Mutating a minibinder against a transglutaminase-like protein

The target is a transglutaminase-like superfamily protein from Promicromonosporaceae.

Target sequence: MTAPAALRRLRAVPLALRFLGALLLLETRLRRWDVARVARRYDLALLASPEPAAGDLDPGTLDDAETRELRVLRRVLRLPGVNGTCLRSAILAGRVLRDRRPALVLGVAKAGGVVRAHAWLRVDGRDLDLDRGTGFRPLVVPTPGA

Starting minibinder: MKKIYYVKFDDIQLAIFPEKGEKGENLFVFISKPDKPPPKTLEEAEELSEKYDGVVFYVNIPDELDFPYYKN

Predicted structure:
Amino acid sequence: MTAPAALRRLRAVPLALRFLGALLLLETRLRRWDVARVARRYDLALLASPEPAAGDLDPGTLDDAETRELRVLRRVLRLPGVNGTCLRSAILAGRVLRDRRPALVLGVAKAGGVVRAHAWLRVDGRDLDLDRGTGFRPLVVPTPGA
Amino acid sequence: MKKIYYVKFDDIQLAIFPEKGEKGENLFVFISKPDKPPPKTLEEAEELSEKYDGVVFYVNIPDELDFPYYKN
């Protein structure tokens, strides 16, 4: 019997259960707060520059832990009864990638006379979108005096 | 004459205020909770952003892009 093995088992609390708990907490915060306040609580920047993305984030730049966590997150967001919207997806993916200083991006598109909105991440100048939205133009915070 | 758009998506409401820009059209976007009355003018949206932790965003739609709007 080894103490390190017992500690690893205790720290192996299923990642899916951690994401479900995080989703519950995020649900309550999204009901109380505007998106800018939620972004600050989750340490997500908002875009301040209209500079376009350098492209999509290459999955090969993620480490194994990040890749595994995002995969589990996607599966949790697709579970029946889970309110797995693009906004919730982007915010929690931002927490997985928090060491990379992600930005929460909101965007708009107009097609067939209907305006739609979408949410995703920007990491290192590249877009990461678990819900793979296309055609959305990112919103930026206006520069004062521009 | 400018047409204002209101969109509800997820847990957010967008109030979109078009304005002529030097290179096409700027859309100023205020984001708030969908259960709150939306601002009716950009000036009101800016006041609300200072009061309630909102942010007014923008996007430029260049003249050469095929991005249809509702007119009026």

All structures and binding effects here come from computation, not from experiment.

The first design carries F9I. In the starting binder, our initial parent, F9 sits on strand 1 and rests against target C86 and A117. Predicted binding deteriorates. The mutant has no reliably modelled pose, so we can only infer that branched isoleucine is a poor substitute for the flat ring.

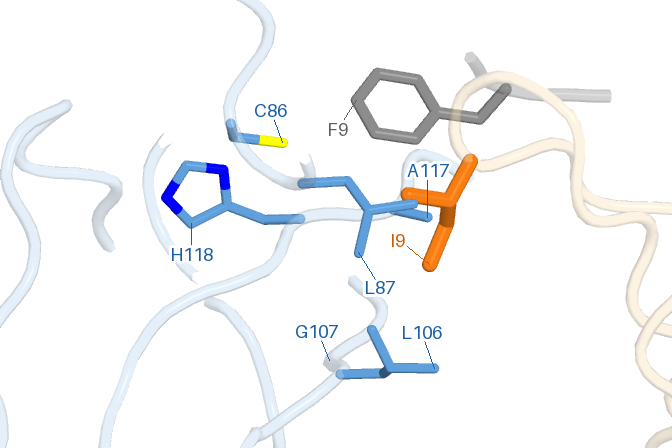
F9I near target C86, A117 and H118, with the old side chain gray, the new one orange and target residues blue. Each close-up shows one of several predicted models, with close polar atoms joined by dashes; only those that persist from model to model count as bonds in the text.

P68W changes a binder loop proline that has no stable target contact. The mutation boosts predicted affinity, and this design becomes the parent. W68 lies against target A109, K110 and V115, and forms a backbone hydrogen bond with K110. Tryptophan supplies both a broad surface and the backbone NH that proline lacks, and either could help.

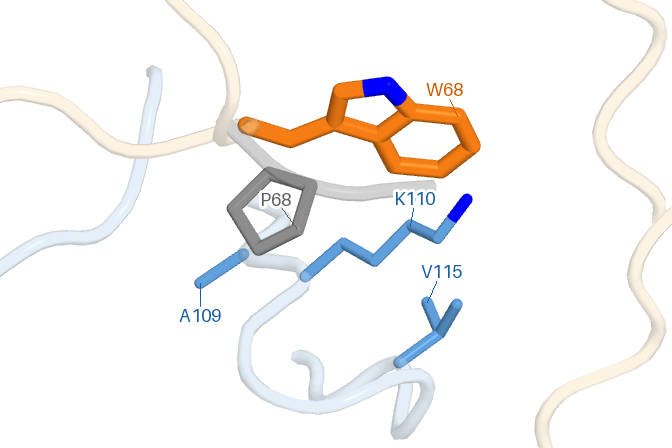
P68W beside target A109, K110 and V115.

D11G+V56L+W68P restores that proline and alters two more binder residues. Loop residue D11 touches target L30 and pairs with R88, near the like-charged E27, while V56 on strand 4 grazes target P142. Relative to the parent, the combination is predicted to disfavor complex formation. G11 loses its contacts, L56 stays peripheral and P68 only brushes target K110. Either loop change could be responsible.

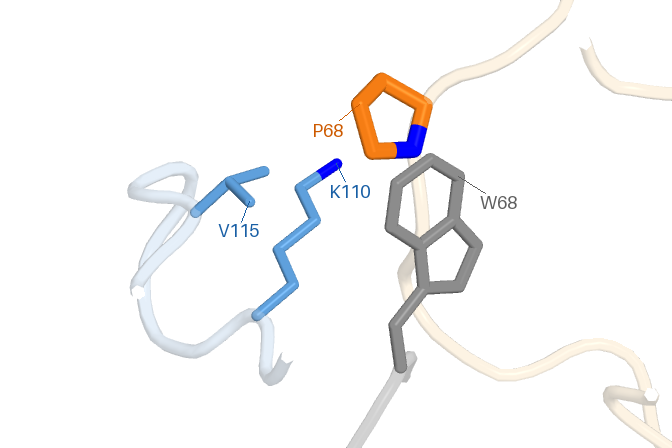
W68P with target K110 and V115.

V7L enlarges a strand 1 residue that touches target V115. Computed affinity is similar to the parent's, and the mutation is not kept. L7 also reaches target R116, but that extra contact apparently adds little.

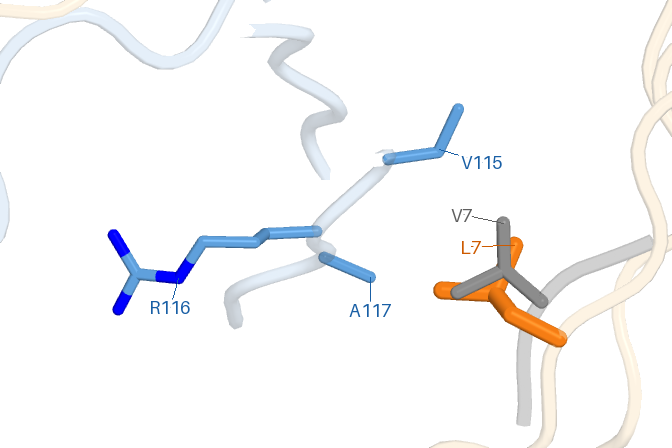
V7L beside target V115, R116 and A117.

P62W replaces a binder loop proline that skims target R137. I read the prediction as a non-event for binding, and the parent stays. W62 finds no lasting contact, so its bulk probably goes unused. Binder W68 also loses its backbone hydrogen bond, suggesting that this bond is dispensable.

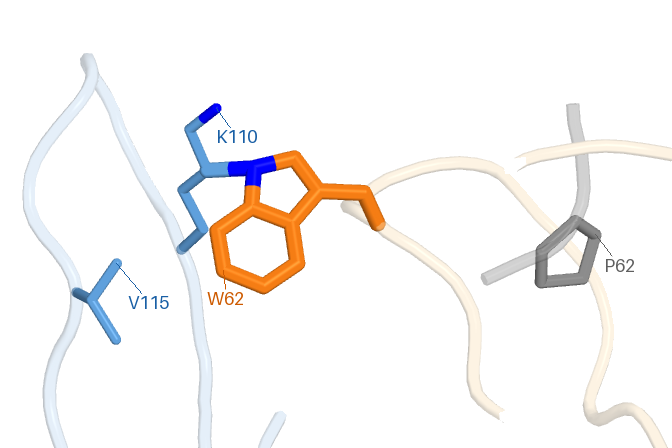
P62W, shown with target K110 and V115.

Next is F57V+W68F+Y69F. On strand 4, F57 contacts target L46, L139, V140 and V141. In the binder loop, W68 covers target A109, K110 and V115, while Y69 touches target G135 and makes a backbone hydrogen bond to R137. The expected effect is weaker binding. V57 trades target L46 for P142, F68 retains only target K110, and F69 shifts to target A109. Reduced loop packing may matter, but no mutation is isolated here.

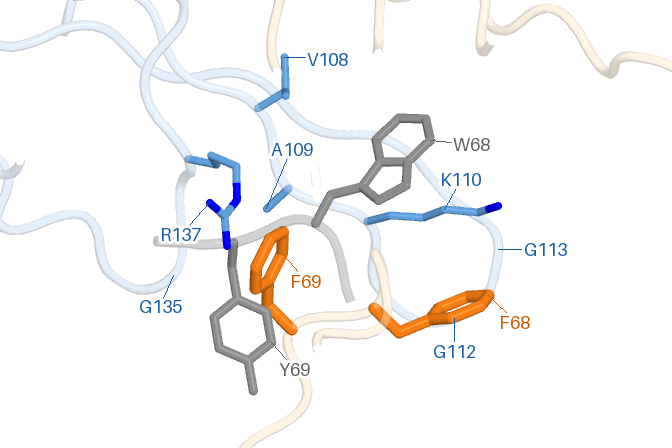
W68F+Y69F near target A109, K110, G135 and R137.

F57A alone removes the ring that contacts target L46 and L139 through V141. Predicted binding improves, making this the new parent. A57 touches only target V141, while binder I12 gains target L87 and binder F67 gains target K110. The shrunken contact at position 57 does not explain the gain, but perhaps a small side chain lets the sheet settle more comfortably.

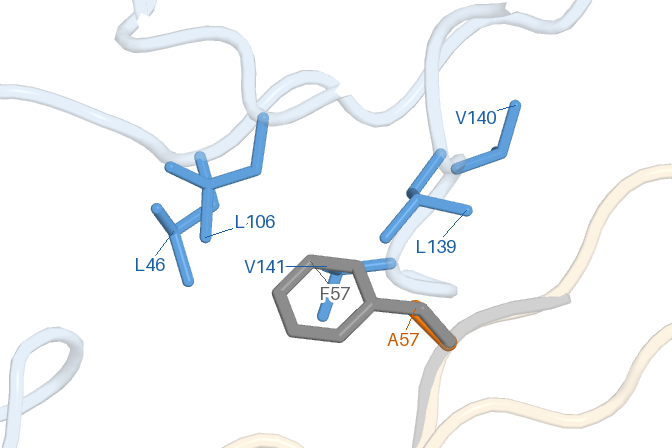
F57A among target L46, L139, V140 and V141.

W68F trims the loop aromatic, which now touches target V108, A109, K110 and V115. The mutation spares modelled affinity, and the parent keeps tryptophan. F68 merely grazes target K110, so tryptophan's broad packing seems unnecessary. The earlier gain may owe more to replacing proline.

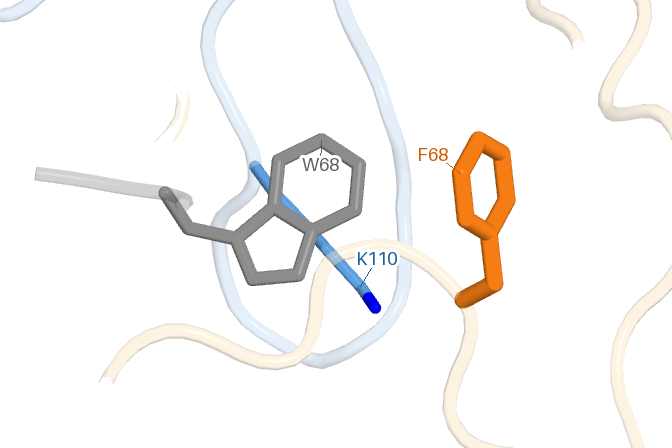
W68F next to target K110.

L14A shortens a strand 2 residue in light contact with target V108 and A117. In the prediction, it seems to disfavor complex formation. A14 has no persistent target contact, although binder I16 now meets target V108. Leucine may fill space or support its neighbors more than its light contacts suggest.

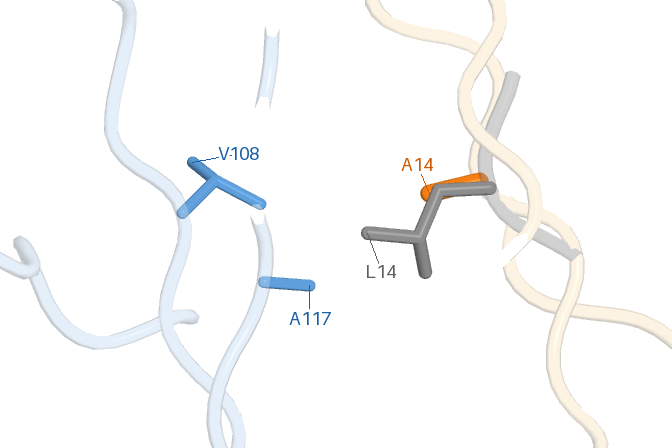
L14A facing target V108 and A117.

V29L+I31T+L65Q alters strand 3 and a loop. Binder V29 and I31 both touch target L139, I31 also meets target L106, and binder L65 has no regular target partner. Predicted affinity is far lower than the parent's, and no dependable pose emerges. Polar threonine may suit this nonpolar patch poorly, or leucine may crowd it, but the effects cannot be separated.

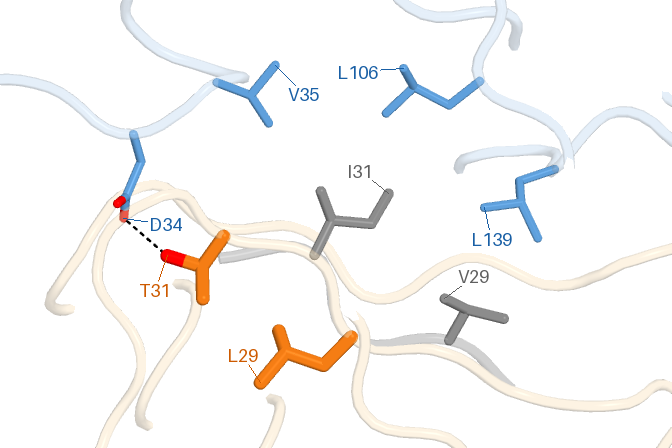
V29L+I31T near target V35, L106 and L139.

In D11P+A57S+W68P, the residues replaced are D11, which contacts target L30 and R88; A57, against target V141; and W68, on the target patch around K110. As computed, this is a large loss for binding. P11 keeps L30 but lacks the salt bridge, S57 hydrogen-bonds to the backbone of target V140, and P68 disengages. The pose shifts, and binder D10 loses target T85 and L87. Disruption of the acidic loop plausibly contributes.

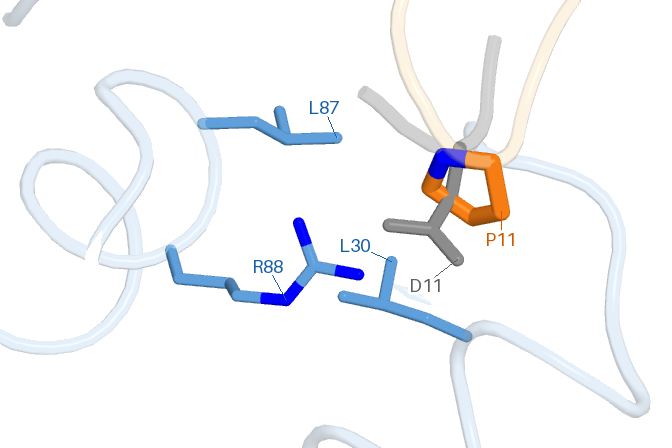
D11P beside target L30, L87 and R88.

D11G+A57Y+D66P again changes the partners of target R88 and V141, along with binder D66, a loop residue without stable target contact. Binding is expected to get much weaker. G11 only skims target L30, Y57 brushes target V140 through P142, and P66 remains unengaged. The missing salt bridge and renewed bulk at position 57 are both suspects.

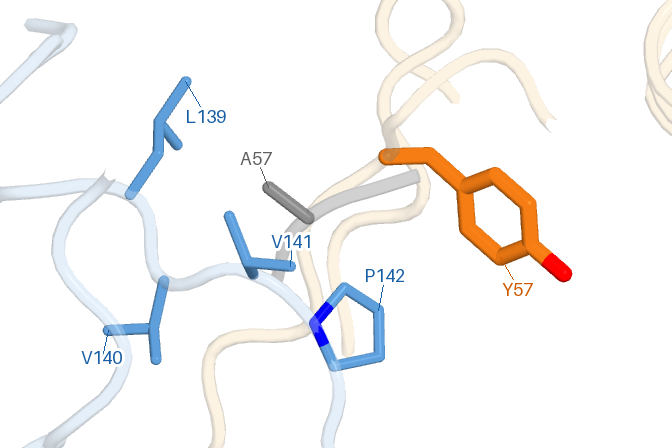
A57Y along target L139, V140, V141 and P142.

A57V adds two methyl groups to the residue resting on target V141. Predicted binding declines versus the parent. V57 touches all of target L139 through P142, yet neighboring binder Y58 loses its packing against V140. A branched side chain may disturb the fit of the strand, so more contact need not mean a better interface.

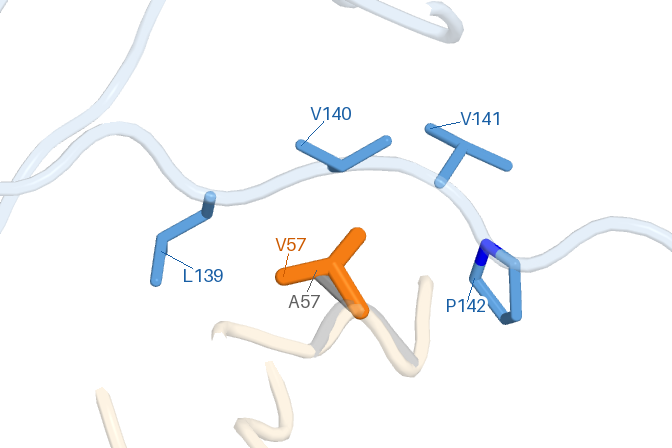
A57V alongside target L139 through P142.

Now consider L14M+I31V+K33D. Binder L14 grazes target V108 and A117, and binder I31 touches target L106 and L139. In a binder loop, K33 hydrogen-bonds to the backbone of target L30 and R31 and lies along R32 through D34. The mutations severely compromise predicted affinity, leaving no trustworthy pose. Lysine suits the exposed carbonyls at a helix end, which aspartate would probably repel, though the other two changes may also hurt.

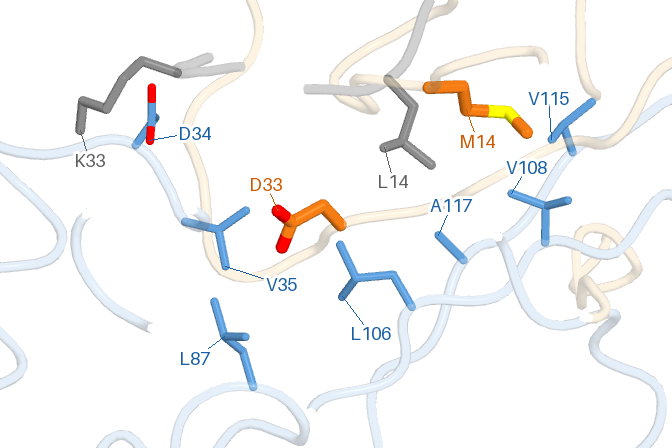
L14M+K33D with target D34, V35, V108 and A117.

V7L+T41S+G54A combines a change at V7, which touches target V115, with two in binder loops. T41 has no consistent target contact, and the G54 backbone hydrogen-bonds to target D34. The combination is predicted to favor complex formation and becomes the parent. L7 adds target R116, S41 stays unengaged, and A54 only brushes D34. Binder K33 gains a backbone hydrogen bond to D34, and binder D53 settles against target D34 and R37. V7L was neutral in an earlier parent, so loop adjustment may contribute, but no single mutation earns the credit.

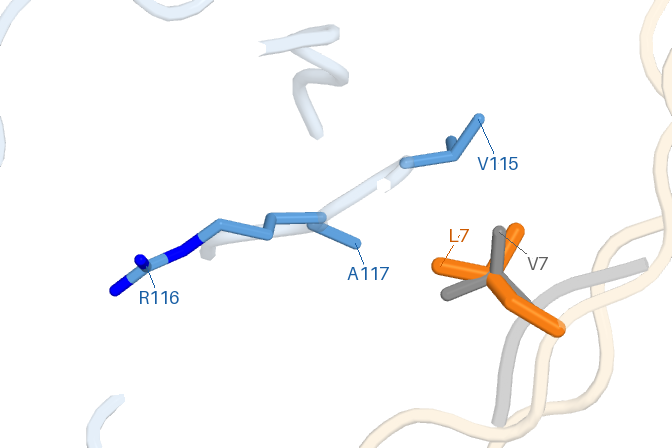
V7L near target V115, R116 and A117.

F30Y+A54G+V59A changes F30 on strand 3, which lacks stable target contact; A54, which skims target D34; and V59 on strand 4, which rests on target L139. Modelled affinity is similar, so the parent stands. Y30 remains unengaged, G54 still skims D34, and A59 lightly touches target R137 through L139. These positions may be tolerant, or their effects may offset one another.

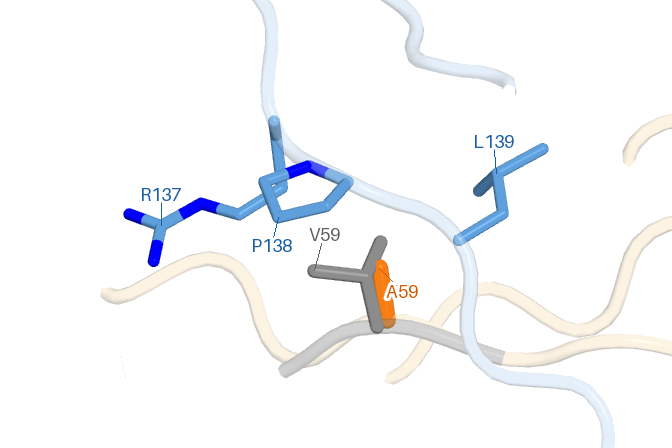
V59A beside target R137, P138 and L139.

The best design overall is V7L+T41S+G54A+F57A+P68W. It has a confidently modelled interface and is predicted to bind far better than the start.

Final sequence: MKKIYYLKFDDIQLAIFPEKGEKGENLFVFISKPDKPPPKSLEEAEELSEKYDAVVAYVNIPDELDFWYYKN

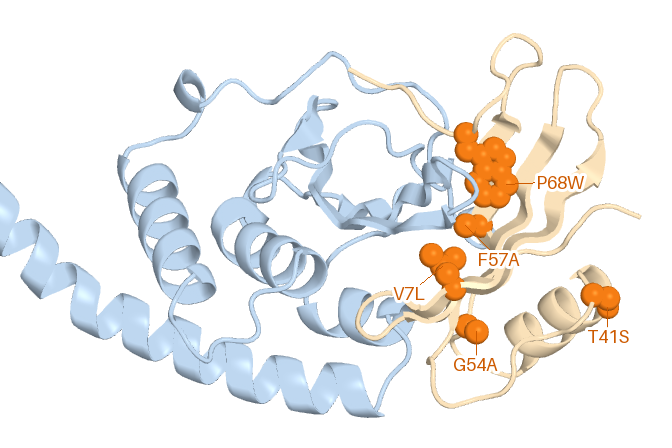
The final complex, with the target pale blue, the binder pale orange and the mutated side chains as orange spheres.

The predictions favor a binder with a closely fitted nonpolar sheet face. That means phenylalanine at position 9 against target C86 and A117, and leucine rather than alanine at 14. Binder V29 and I31, facing target L139 and L106, also seem worth retaining. Position 57 does best as alanine, next to the backbone hydrogen bond between binder Y58 and target V140.

Around that face, the favored designs keep binder D10 and D11 paired with target R88, and binder K33 at the target helix end near L30 and R31, although support comes only from contacts and combined mutations. Binder position 68, beside target K110, accepts tryptophan or phenylalanine. The predictions argue against proline at 68, bulk at 57 and shrinking 9 or 14, and, less certainly, against a polar residue at 31, losing the charge at 11 or reversing it at 33.